# Fitting a nanobody to a bacterial nucleotidyltransferase domain-containing protein

A tryptophan flanked by two glycines marks a loop on our target, a bacterial nucleotidyltransferase domain-containing protein. The site also offers phenylalanines, aspartates and arginines. Our binder is a nanobody.

Target sequence: MSVRVWRTDREAVLARLRQWATELGRDPQVLAVVLFGSLARGDHTAASDADVLILLRESQEDFRDRIPRFLPVGLGVGADVFPYTLEEARRSLTEGWGVVRAALAEGQVLFERADDSPLPSLRRLLARSPR

Starting nanobody: QVQLQESGGGLVQAGDSLRLSCAASGRTSDIKHVGWFRQAPGKEREFVAGILIKKGLLHYADFVKGRFTISRDNVKNTVYLQMNSLKPEDTAVYYCAAMDWDGNERDSREADYWGQGTQVTVSS

Predicted starting complex, target first:
């Protein structure tokens, strides 16, 4: 039998995530990709999903309609993706909802556009929004 | 496909505590976020507290100021709102709402499922 036995291997999952984030970064709308949650913290279990914030310059679609275009394939674990526009990410921090605060506080950057990253300004906003 | 039922409301005096419950039934494994909203007579429905169930993230409206705590019992599929130091201004119908997607839990227009509400009345 040639079935590959899958198990959680943080390093292998991270390598696949970085590769996937690089491919996402070929789209100029993608400004940053941030892994957060238990995989980023290192306290994951075999049942843990990857949690990924994807920061978009803008989008004409409502949030839930974006998700299929951003789901990774062949990751080896489940994934929850959060394709936020920059406007939504700022509102998430200032209004206090969603996942951006957690992603910035504990996250590991998988991709960041060198000359147009939103992360510095979002981190400054996080420091001024201690909720 | 998901039903929500609030309970625990009632008439209390200022300074008292109440615990509201939101019991979920049906396809509860699909629920991503649960929030509490309230609506006083003549006012718009407003966000009180929310929980992103699988992430364990909690958010509160500013007016809560540490008086309320949202929590969840994973076994019972029930979300609670512990309300301490109640004020007459907290008088409202309290609604439980749920989302089966990772949207903005503060935005009542994004909730997919709603309970019927439970009345909380705080006498001065």

Every structure and outcome here is computed rather than measured. Numbering runs sequentially along each chain, without an antibody scheme.

At the start, the binder's CDR2 loop reaches target Asp51, Asp80 and Val99, while CDR3 meets target Phe63 and Arg64. Both touch target Trp97. Each trial alters the working design, the best so far, and is judged against it.

## CDR3 and CDR2 around the tryptophan loop

With asparagine in place of Asp102 and proline in place of Glu105, both in CDR3, would the binder lose grip?

Prediction: Yes, its grip would loosen greatly. Asp102 lies against target Phe63 and Phe82, while Glu105 touches target Trp97 and hydrogen-bonds to the Gly98 backbone. Proline cannot supply that side-chain bond, but the variant has no reliable placement, so the cause is uncertain.

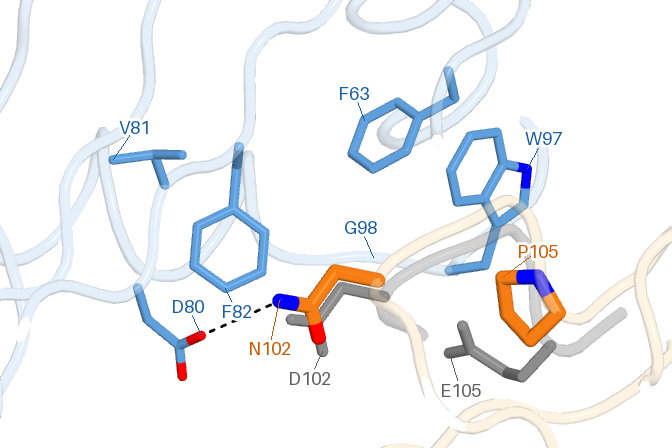
Asparagine in place of Asp102 and proline in place of Glu105, old side chains gray and new orange, with target residues including Phe63 and Trp97 blue. Only one of the repeated predictions is pictured each time, with dashes for its possible hydrogen bonds; the text counts only contacts that most of the models share.

Could leucine in place of CDR2's His59, with glutamate in place of Asp102, boost binding?

Prediction: No, it likely reduces binding sharply. His59 rests along target Gly96, Trp97 and Gly98. Leucine removes its polar ring and glutamate lengthens the acid beside the target phenylalanines, but their new contacts cannot be established.

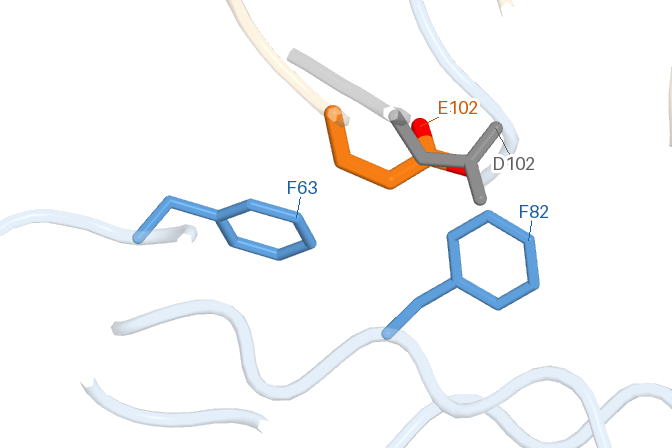
Glutamate in place of Asp102, overlaid on the earlier pose beside target Phe63 and Phe82.

If you tried serine in place of CDR2's Leu52 and isoleucine in place of CDR3's Asn104, what would you anticipate?

Prediction: A large decline. Leu52 touches target Gly98, and Asn104 touches target Trp97. One position gains polarity and the other loses it; no dependable complex emerges, and neither swap can be singled out.

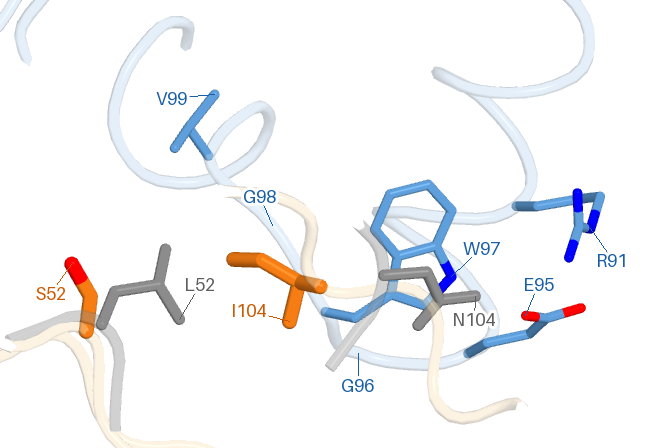
Serine in place of Leu52 and isoleucine in place of Asn104, overlaid on the earlier pose near target Trp97 and Gly98.

Claim: phenylalanine in place of Asn104 and histidine in place of Arg106 leave binding about equal. True or false?

Prediction: False; the variant binds far worse. CDR3's Arg106 hydrogen-bonds to the backbone of target Glu95 and Gly96. Histidine may fall short of them, though the variant's position is too uncertain to tell.

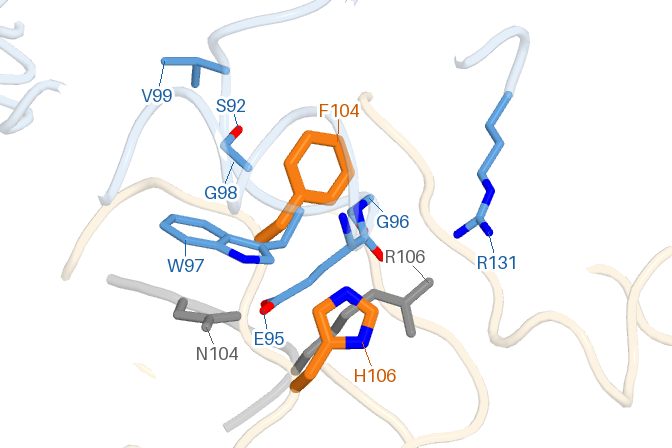
Phenylalanine in place of Asn104 and histidine in place of Arg106, overlaid on the earlier pose near target Glu95, Gly96 and Trp97.

## CDR3 and the aromatic patch

What's the verdict on serine in place of Trp101 and asparagine in place of Asp102?

Prediction: Favourable; binding improves. Trp101 leans on target Phe63 and Arg64, whereas serine touches Arg64 and hydrogen-bonds to it. Asn102 retains both phenylalanine contacts and adds hydrogen bonds to target Asp80 and the Val81 backbone, while binder Leu52 slips off target Gly98. A neutral amide plausibly suits Asp80 better than another acid does, but the gain belongs to the pair. Both swaps enter the working design.

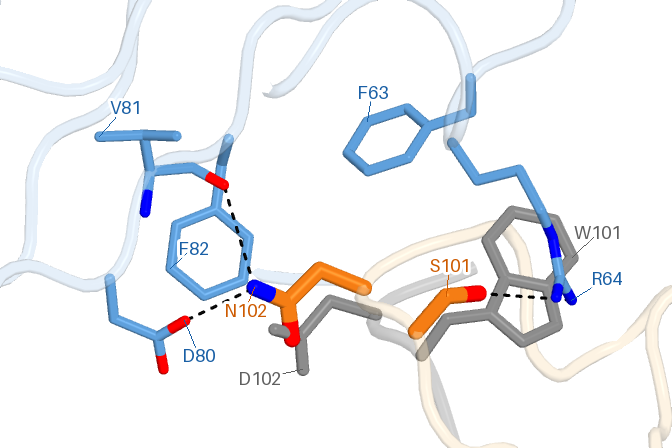
Serine in place of Trp101 and asparagine in place of Asp102, with target Arg64, Asp80 and Val81.

Would phenylalanine in place of Asn104, alone, loosen the binder's grip?

Prediction: Yes, greatly. Asparagine touches target Trp97; the ring also reaches Phe63, Tyr84 and Glu88. Binder Glu110 gains bonds to target Arg64, but binder Asp100 loses its salt bridge there, and Arg106 loses its bond to target Gly96. The added bulk may unsettle neighbouring interactions.

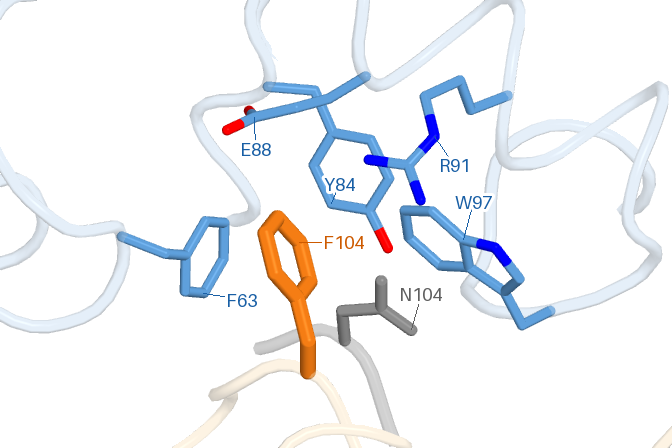
Phenylalanine in place of Asn104, with target Phe63, Tyr84, Glu88 and Trp97.

Could serine in place of Gly103 strengthen binding?

Prediction: No, binding likely falls steeply. This CDR3 glycine only grazes target Phe63 and Trp97, and the variant cannot be placed with confidence. Perhaps the loop needs glycine's small size or unusual backbone freedom.

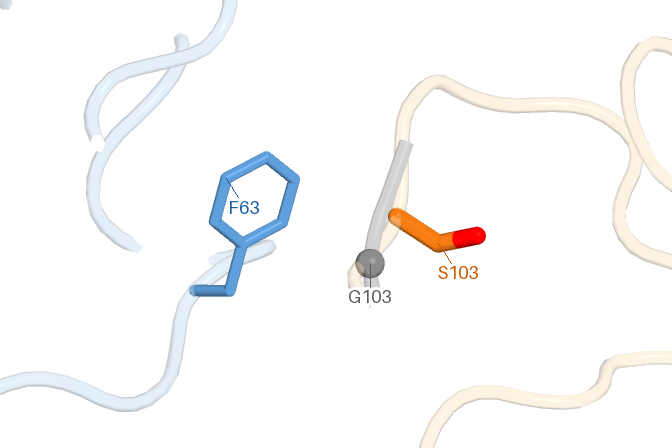
Serine in place of Gly103, with target Phe63.

What would you expect from isoleucine in place of the binder's Asn102?

Prediction: A large decline. Isoleucine still meets target Phe63 and Phe82, but the hydrogen bonds to Asp80 and Val81 vanish, as does binder Ser101's bond to target Arg64. Hydrophobic contact alone appears insufficient here.

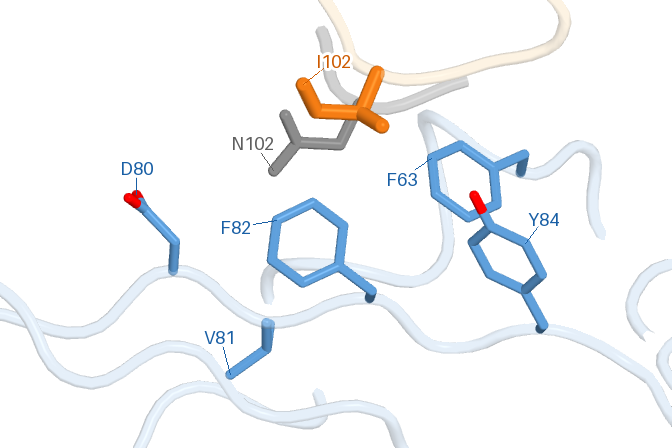
Isoleucine in place of Asn102, with target Phe63, Asp80, Val81 and Phe82.

## Along the loop from Glu95 to Val99

Claim: isoleucine in place of CDR2's Leu57 binds about as well as the working design. True or false?

Prediction: False; the variant binds better. Both side chains sit against target Val99 and Ala102, so the contacts do not explain the gain. Ile57 joins the working design.

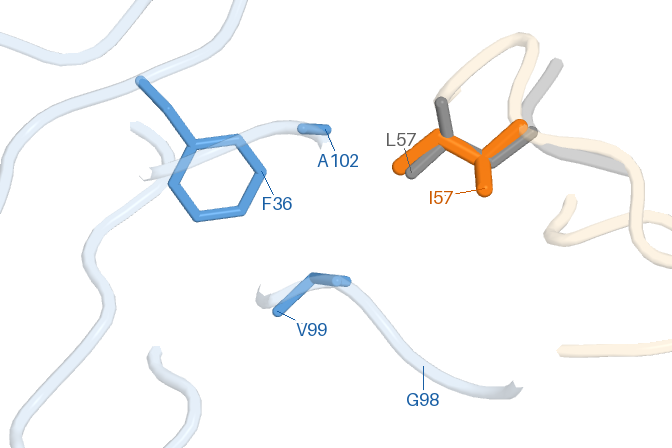
Isoleucine in place of Leu57, with target Val99 and Ala102.

What's the verdict on leucine in place of Asn104 and glutamine in place of Arg106?

Prediction: Unfavourable, with much weaker binding. The swaps remove the amide beside target Trp97 and the charged group bonding to target Glu95 and Gly96. Either loss might matter, and no trustworthy pose shows what replaces them.

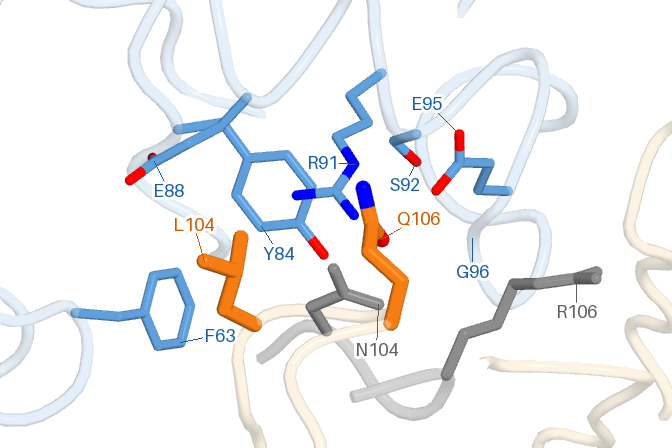
Leucine in place of Asn104 and glutamine in place of Arg106, with target Tyr84, Glu95 and Gly96.

With Ile57 present, would phenylalanine in place of Asn104 cost the binder grip?

Prediction: Yes, a great deal. The ring again extends beyond target Trp97 to Phe63, Tyr84 and Glu88. Despite some gains elsewhere, binder Asn102 and Arg106 lose their bonds to target Val81 and Gly96, respectively, and binder Glu105 leaves Trp97.

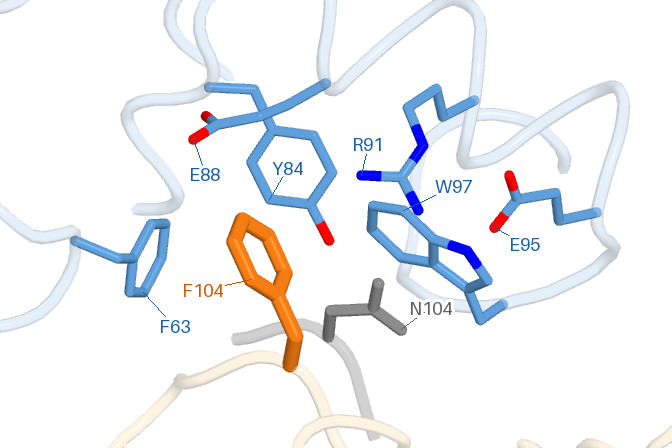
Phenylalanine in place of Asn104, with target Tyr84, Glu88 and Trp97.

Could leucine in place of Asn104 and serine in place of Arg106 boost binding?

Prediction: No, binding likely drops sharply. The original residues both touch target Trp97, and serine is probably too short to reproduce arginine's bonds to the target backbone. That remains an inference, since the modelled arrangement is unreliable.

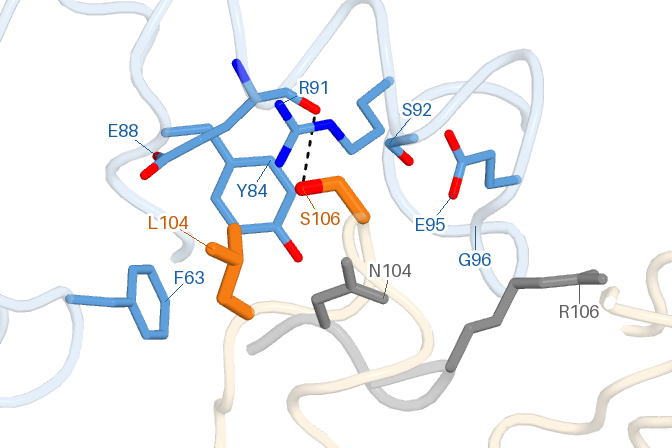
Leucine in place of Asn104 and serine in place of Arg106, with target Tyr84, Glu95 and Gly96.

Suppose you put aspartate in place of Ser101 and tyrosine in place of Arg106: what follows?

Prediction: A steep decline. Ser101 touches target Arg64, where an acid might seem welcome, but tyrosine lacks arginine's multiple hydrogen-bond donors for target Glu95 and Gly96. The new contacts are unresolved, and either swap could be responsible.

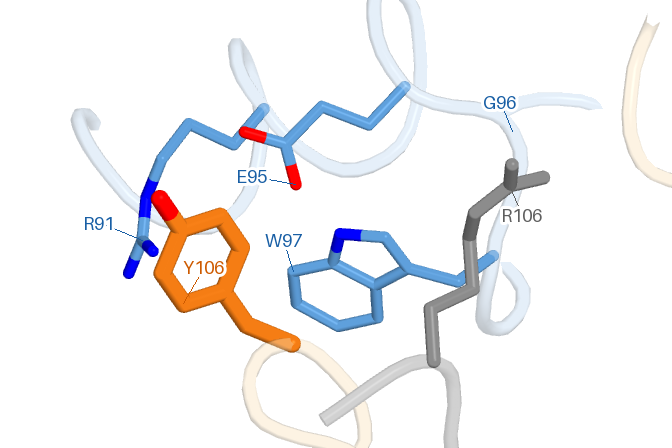
Tyrosine in place of Arg106, overlaid on the earlier pose near target Glu95, Gly96 and Trp97.

## From the target's strands to Trp97

What's the verdict on tyrosine in place of Leu52 and leucine in place of Lys55, both in CDR2?

Prediction: Favourable; binding improves. Tyrosine settles against target Gly98 and Val99, which Leu52 merely brushes. Leu55 gives up lysine's salt bridges to target Asp51 and Asp80, keeps touching Asp51 and Phe82, and reaches Phe36. Binder Glu110 also gains a backbone hydrogen bond to target Arg64. Fuller packing may outweigh the lost charge pairs, though neither swap is tested alone. Both are kept.

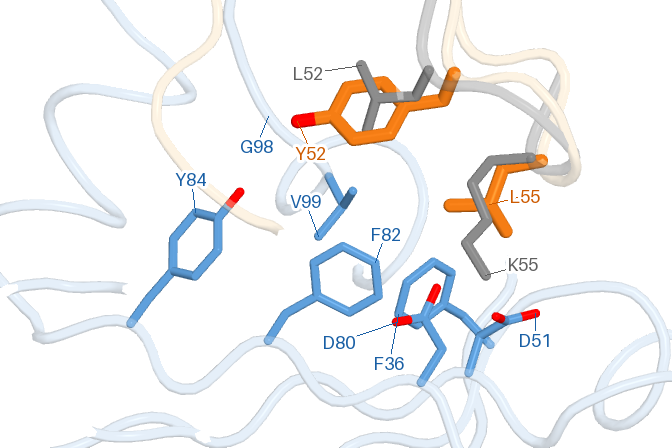
Tyrosine in place of Leu52 and leucine in place of Lys55, with target Phe36, Asp51, Phe82, Gly98 and Val99.

With CDR2 reshaped, would phenylalanine in place of Asn104 loosen the grip?

Prediction: Yes, severely. Here the ring, like asparagine, rests only on target Trp97. Binder Leu55 loses target Phe82 and binder Asn102 loses its bond to target Asp80, again suggesting that bulk disturbs other contacts.

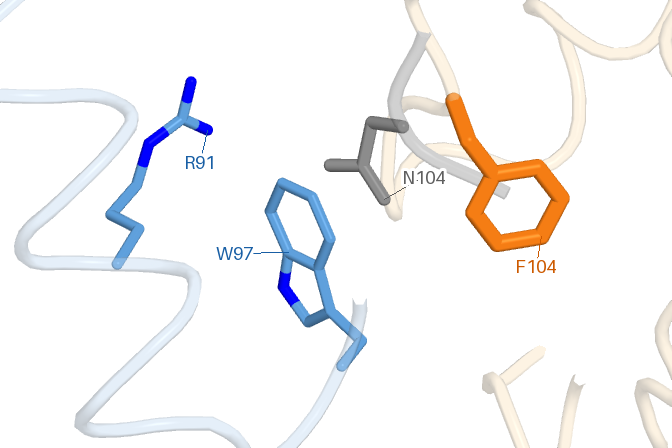
Phenylalanine in place of Asn104, with target Arg91 and Trp97.

## The whole interface

The best design carries Tyr52, Leu55, Ile57, Ser101 and Asn102. It is predicted to bind far better than the start, with a confidently modelled interface.

Final nanobody: QVQLQESGGGLVQAGDSLRLSCAASGRTSDIKHVGWFRQAPGKEREFVAGIYIKLGILHYADFVKGRFTISRDNVKNTVYLQMNSLKPEDTAVYYCAAMDSNGNERDSREADYWGQGTQVTVSS

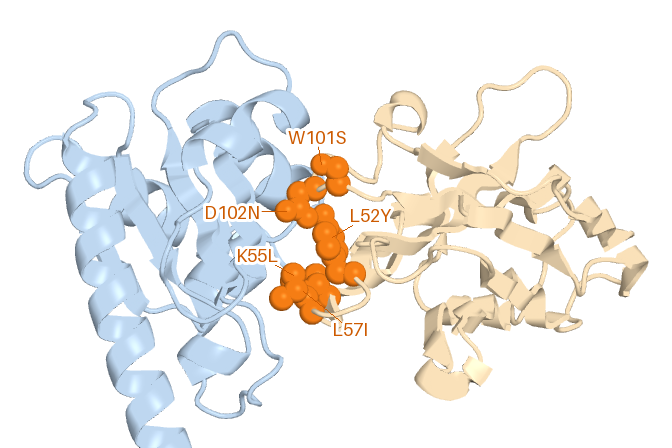
The final complex, target pale blue and binder pale orange, with side chains that differ from the start as orange spheres.

What does this target want? In CDR2, the predictions favour packing: tyrosine at 52 against target Gly98 and Val99, paired with leucine at 55 against target Phe36 and Phe82, plus isoleucine at 57 beside target Val99 and Ala102.

In CDR3, they favour compact polar residues: serine at 101 beside target Arg64, together with asparagine at 102, which both touches aromatic rings and hydrogen-bonds to target Asp80 and Val81. They also favour retaining binder His59, Glu105 and Arg106, which hydrogen-bond to the tryptophan loop's backbone, although these are changed only in paired swaps.

They disfavour isoleucine at binder position 102, serine in place of Gly103, and hydrophobic replacements for Asn104, most clearly phenylalanine, even when it touches more of the target.